# Side-chain changes in a minibinder against YceI

The starting design is a 76-residue minibinder that rests its β-strands against a helix and nearby loops of the target, the polyisoprenoid-binding protein YceI from Cyclobacterium. Nothing here is measured in a laboratory: structures and outcomes alike are computed predictions.

Target sequence: MRIALLLACCLTLPGLVEKDTLIIYHKEIIVKGKTSVGSFECSYDSQDGGDTLVFNRPSPVNSSLHFEIPVKDFGCGNFLLNHDFRKTLKAEEYPTCAVSVDRLSKVGQQIFGTIRVRMAGTDLCLEKVSFGQREGRLRGNLQLSMDQLGLDASSRLGGLVQVNEQIDLEINLYLEPS

Starting binder sequence: EVVKIVEKIYDGEDLYVYIYDKDGVRNTLFVKNALDQNLMLNFKLKDGDEVFVFSKDGEVYAFYQDGDSIYVVKAQ

The predicted pose of the binder on its target:
Amino acid sequence: MRIALLLACCLTLPGLVEKDTLIIYHKEIIVKGKTSVGSFECSYDSQDGGDTLVFNRPSPVNSSLHFEIPVKDFGCGNFLLNHDFRKTLKAEEYPTCAVSVDRLSKVGQQIFGTIRVRMAGTDLCLEKVSFGQREGRLRGNLQLSMDQLGLDASSRLGGLVQVNEQIDLEINLYLEPS
Amino acid sequence: EVVKIVEKIYDGEDLYVYIYDKDGVRNTLFVKNALDQNLMLNFKLKDGDEVFVFSKDGEVYAFYQDGDSIYVVKAQ
Repeated sequence: MRIALLLACCLTLPGLVEKDTLIIYHKEIIVKGKTSVGSFECSYDSQDGGDTLVFNRPSPVNSSLHFEIPVKDFGCGNFLLNHDFRKTLKAEEYPTCAVSVDRLSKVGQQIFGTIRVRMAGTDLCLEKVSFGQREGRLRGNLQLSMDQLGLDASSRLGGLVQVNEQIDLEINLYLEPS
Repeated sequence: EVVKIVEKIYDGEDLYVYIYDKDGVRNTLFVKNALDQNLMLNFKLKDGDEVFVFSKDGEVYAFYQDGDSIYVVKAQ
């Protein structure tokens, strides 16, 4: 029996190929900030399913998790915060923002990925972002600043409220059960 | 225009905020023990319009949206 025959048998075993993918059925983006009078959260929730993430490989051009978000679809809890959020992100000039997640790697129990963010006409790329995994969810947290996004972090509501420069972006990816 | 005039009246530690809509109808917001509270709340007028009532440094403000713009009326 030749070595080539054994190699051919090994190459045809289906369990050794293409098991590095996750199916995302639900995604949530939360923008969190602090002000002189309390914290705020603006969230986007999408139930468009079928997005695919691939571990430990460069993503093919069309396989990265990418979501285009109309800025108007973020909810901040009241009409005043919704209006301010849209003005801050320059929604008339840049009506959508985007978040992409790819280059996932798993080292032991830790998951890392690359996150690309486009907001208010500014692009940011954050590599080796840690994702926590609990009960069918991947959660990434990014600490950004208004300055990194080219945004004015001055006062709001006609000078009555001061906004903290630090902005937290939380990304929740809900995994389809296998 | 959603709000014409806003008035604030203290009764001891309690605060009455009177919000007069575009038709002159008075809407009353009562805040018990206002001296030890930050005022930050949504309030629905009798005509169905929404305002956001805010206080800072002893001043009271009512914010409202009309079209694409936000307006503020400071309490007298």

Binder residues E50, F52, Q65 and I70 cover the target's helical patch of F79, L80 and H83. Binder M40, F54, K56 and Y61 meet the target loops bearing V37, L160 and V161. Between these regions, binder F63 spans target L80 and L157. This design is the initial running best.

## 1. Q65M

Predicted affinity after Q65M stands about level with that of the running best. Methionine keeps the glutamine's contact with target F79 and also reaches H83, but the added nonpolar packing brings no clear benefit. The binder retains Q65.

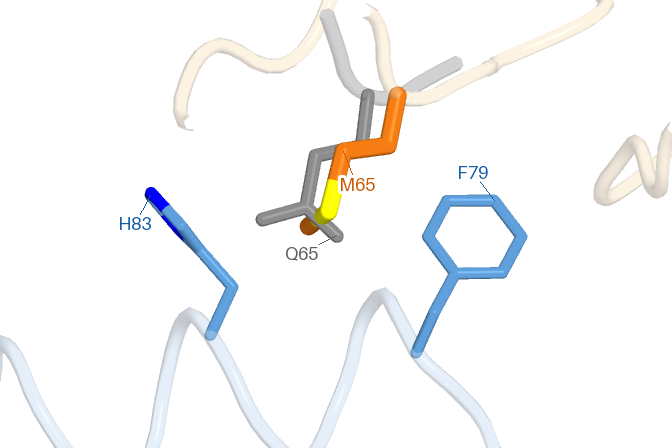
Q65M beside target F79 and H83, with the old side chain in gray, the new one in orange and target residues in blue. Dashes in these pictures mark polar contacts in a single prediction; only those that persist from model to model count as bonds in the text.

## 2. N42F and F52Y

According to the structural model, N42F and F52Y together decrease binding. Beforehand, binder N42 only grazes target G77 and N78, while binder F52 lies against target F79 and L80. The mutant cannot be placed reliably and is dropped. Either the new ring or the added hydroxyl could crowd the helix, but their effects cannot be separated.

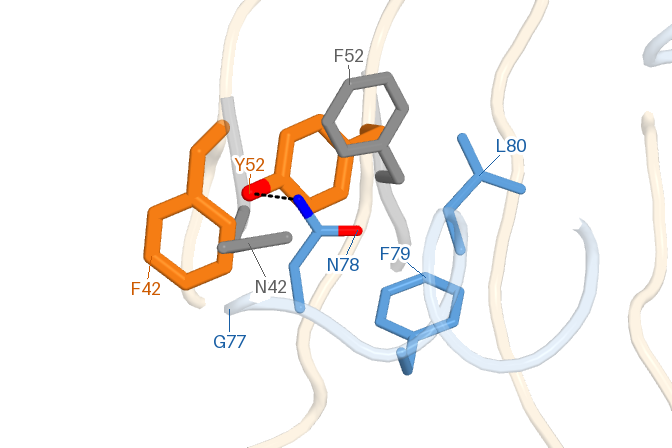
F52Y and N42F with target G77, N78, F79 and L80.

## 3. Q65W

Introduced into the binder, Q65W gives a predicted affinity that is severely compromised. Glutamine rests on target F79, whereas the tryptophan mutant has no dependable bound arrangement. Since methionine is tolerated, the likely problem is the bulky, rigid ring rather than lost polarity. Q65 stays.

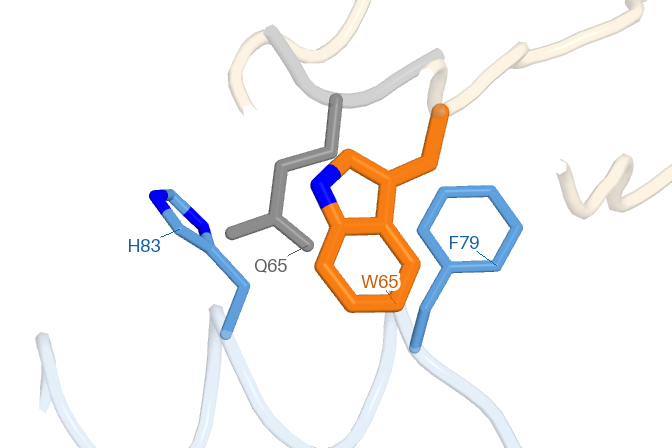
Q65W with target F79 and H83.

## 4. F54I

When introduced into this binder, F54I improves predicted binding. Isoleucine keeps the phenylalanine's contacts with target V37 and L160 but gives up V161. Binder M40 now touches target G38, and binder K56 gains packing against target V37 and a hydrogen bond to Q162. The smaller side chain may let its neighbours settle closer to the loops. This mutant becomes the running best.

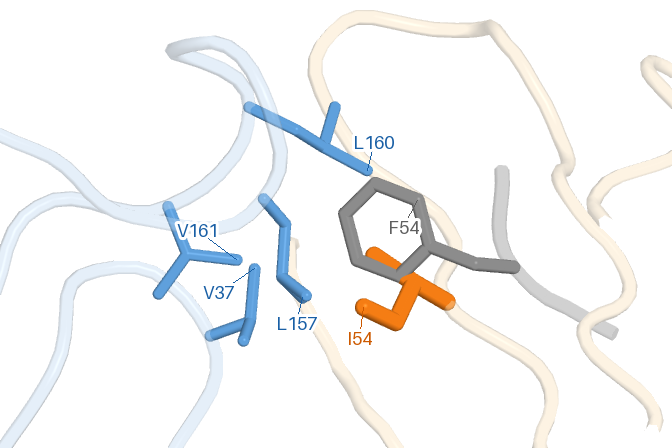
F54I with target V37, L157, L160 and V161.

## 5. K56Q

Computed affinity after K56Q falls below that of the running best. Glutamine still touches target V37 and bonds to the L160 backbone, and it adds a hydrogen bond to target S36. However, the bond to target Q162 disappears, and neither binder position 56 nor I54 packs against L160 any longer. Lysine's longer reach appears to suit this loop, and K56 is kept.

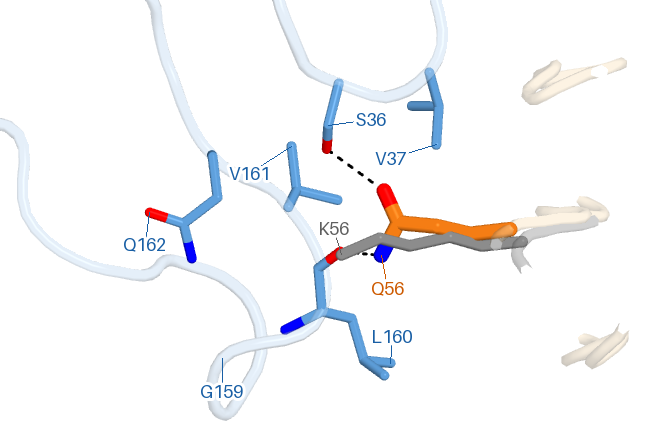
K56Q with target S36, V37 and G159 through Q162.

## 6. F52I and S69D

In the model, F52I with S69D increases binding. Like the phenylalanine in the running best, binder I52 contacts target N78, F79 and L80. Binder position 69 has no lasting target contact before or after.

Elsewhere, binder M40 trades target G38 for L81, binder N42 gains a hydrogen bond to target N78, and binder K56 loses its bond to target Q162. A closer fit at the helix is plausible, although neither change is tested alone. Both are carried forward.

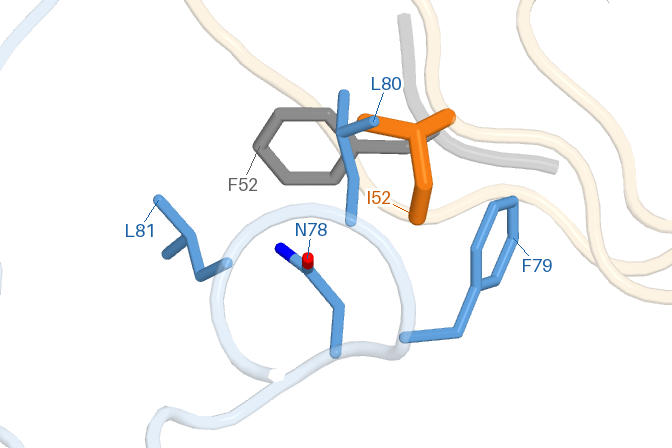
F52I with target N78, F79, L80 and L81.

## 7. S55I

S55I gives the binder a predicted affinity that is improved. Serine and isoleucine both merely brush target V37, so direct contact does not explain the gain, although binder K56 recovers its hydrogen bond to target Q162. Side chains branched at the β-carbon favor strands, and isoleucine may steady the one carrying binder I54 and K56. The change joins the running best.

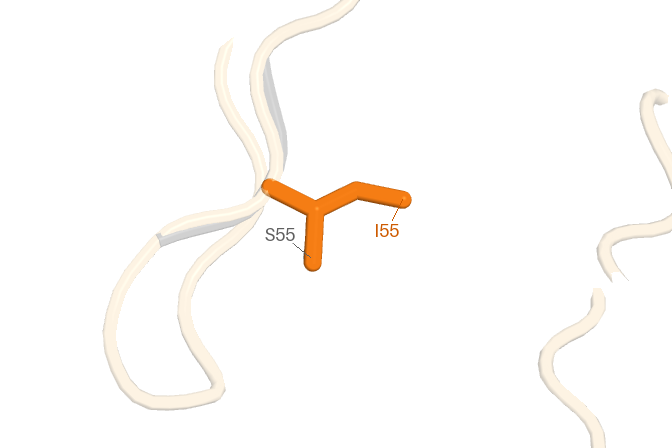
S55I, with no target residue near enough to be drawn.

## 8. F63W

In this binder, F63W greatly impairs predicted binding. Phenylalanine sits among target L80, L157 and L160, while the mutant yields no trustworthy complex. The larger indole probably does not fit between these leucines. F63 is retained.

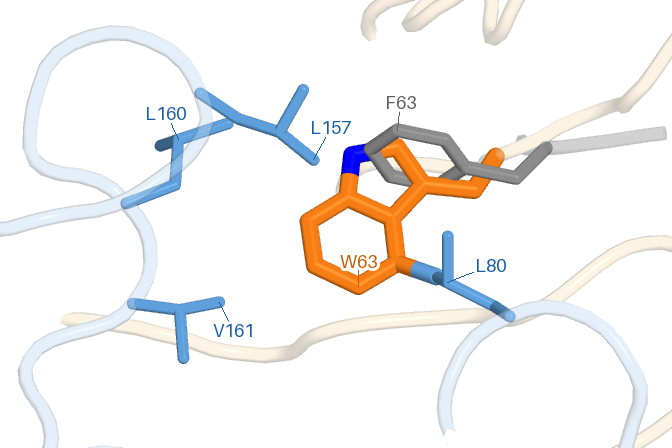
F63W with target L80, L157, L160 and V161.

## 9. L39H and I54R

Expected affinity after L39H and I54R stands far below that of the running best. Binder L39 has only marginal contact with target V37, and binder I54 leans on target L160. The mutant's placement is uncertain. Burying a charge beside leucine is a likely cost, but histidine could also disturb its own strand. Neither change is kept.

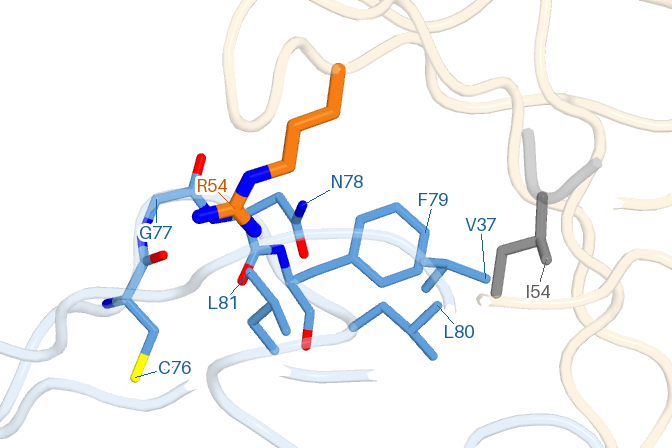
I54R laid onto the earlier design's pose, with target V37 and C76 through L81.

## 10. I55V

According to the model, I55V leaves binding essentially unaffected. Valine, like isoleucine, hardly reaches target V37. Both are β-branched, consistent with a role in supporting the strand. The running best keeps I55.

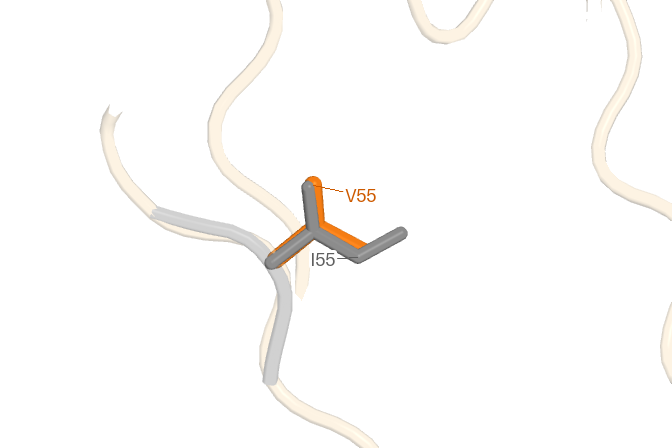
I55V, with no target residue close enough to appear.

## 11. I54W

Placed in the binder, I54W gives a modelled affinity that is sharply reduced. Tryptophan retains the contact with target L160 and adds V37. However, binder N38 loses its packing against V37, and binder M40 loses both its backbone hydrogen bond with V37 and its contact with target L81. The large ring may prop the interface open, in keeping with isoleucine's advantage over phenylalanine. I54 stays.

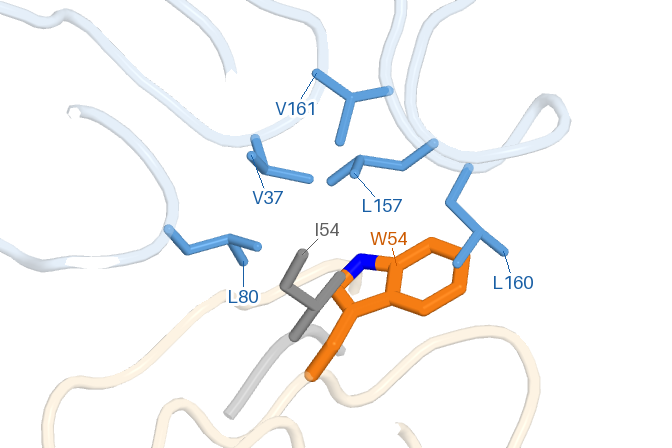
I54W with target V37, L80, L157, L160 and V161.

## 12. E50I

When introduced into this binder, E50I has no appreciable effect on predicted binding. Glutamate and isoleucine both lie against target F79, suggesting that this contact needs some side-chain carbon but not the charge. The running best retains E50.

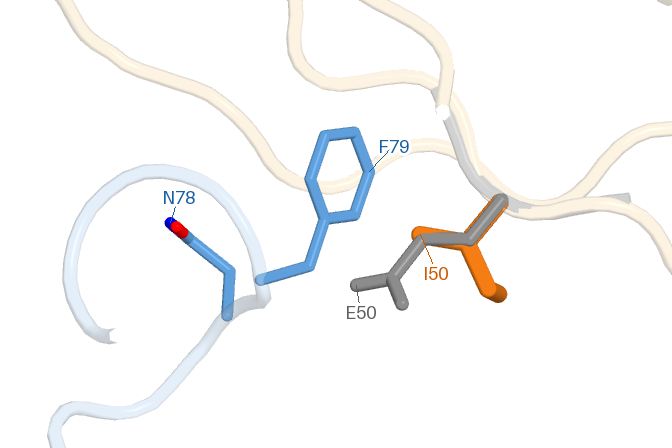
E50I with target N78 and F79.

## 13. K56S and F63R

Predicted affinity after K56S and F63R lies far below that of the running best, and no reliable bound structure emerges. Serine is probably too short to reproduce lysine's hydrogen bonds to target Q162 and the L160 backbone. Arginine brings a charge where phenylalanine meets target L80, L157 and L160. Either could account for the loss, and both are discarded.

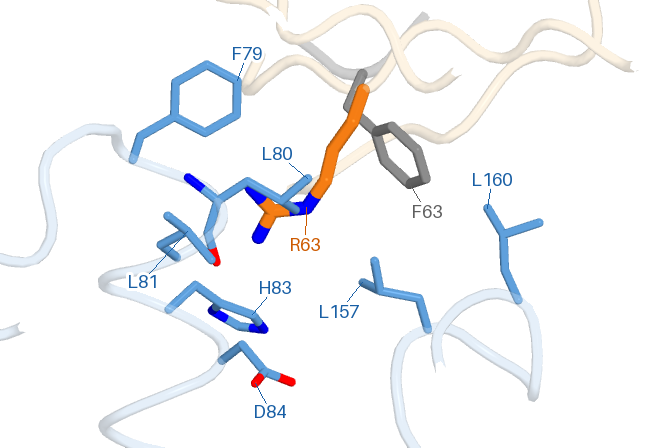
F63R laid onto the earlier design's pose, with target residues including F79, L80, L157 and L160.

## 14. Y61P

The model indicates that Y61P strongly decreases binding. Tyrosine lies against target L160, whereas the mutant's contacts cannot be assigned with confidence. Proline removes the ring and lacks the backbone NH used in strand pairing, so it may damage both the contact and the sheet. Y61 is kept.

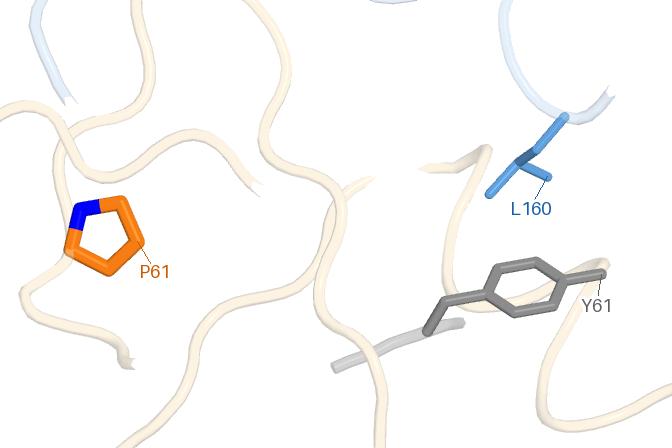
Y61P laid onto the earlier design's pose, with target L160.

## 15. I52L

Introduced into the binder, I52L gives a computed affinity that is heavily compromised. Leucine still touches target N78, F79 and L80, and binder F63 even gains contact with F79, so the contacts do not explain the loss. Moving the side chain's branch point may alter its fit or weaken the strand. I52 remains.

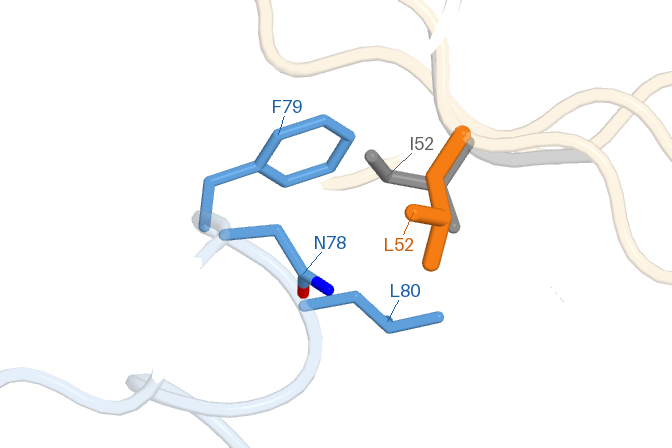
I52L with target N78, F79 and L80.

## 16. I70T

In this binder, I70T severely impairs predicted binding. Isoleucine covers target F79, L80 and H83, while the mutant finds no convincing position on the target. Threonine is also β-branched but is smaller and polar, which suggests that nonpolar surface matters here. The change is not adopted.

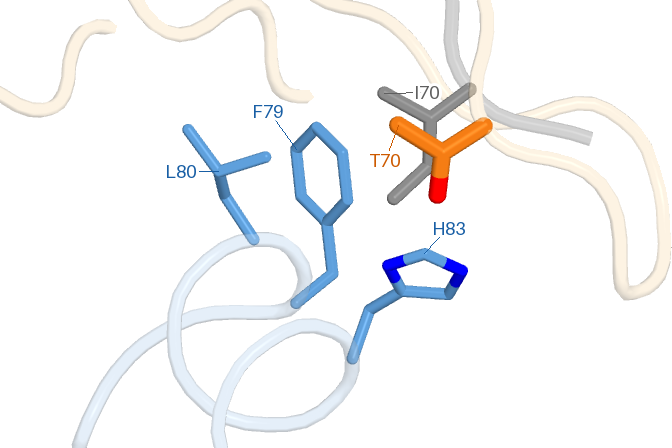
I70T with target F79, L80 and H83.

## Overall design and target preferences

The best design carries F52I, F54I, S55I and S69D. It is predicted to bind far better than the start, with a confidently modelled interface.

Final binder sequence: EVVKIVEKIYDGEDLYVYIYDKDGVRNTLFVKNALDQNLMLNFKLKDGDEVIVIIKDGEVYAFYQDGDDIYVVKAQ

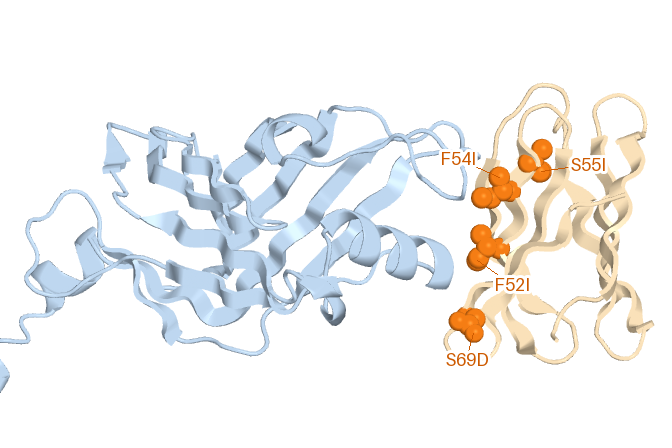
The whole final complex, with the target in pale blue, the binder in pale orange and side chains that differ from the start as orange spheres.

The predictions favor a closely fitted, largely nonpolar sheet face. Against the target helix at F79 and L80, they favor isoleucine at binder positions 52 and 70, with binder F63 bridging to target L157 and L160. At that loop, they favor a compact isoleucine at binder position 54, the ring of binder Y61, and a long hydrogen-bond donor, lysine, at position 56. A nonpolar β-branched residue at binder position 55 appears to help indirectly. Binder N38 and M40 complete the interface at target V37, and binder N42 bonds to target N78.

Binder position 50 tolerates isoleucine and position 65 tolerates methionine. The predictions argue against tryptophan at binder positions 54, 63 and 65, leucine at 52, proline at 61, glutamine at 56 and threonine at 70. Arginine at 54 or 63 also looks unfavorable, although each appears only alongside another change.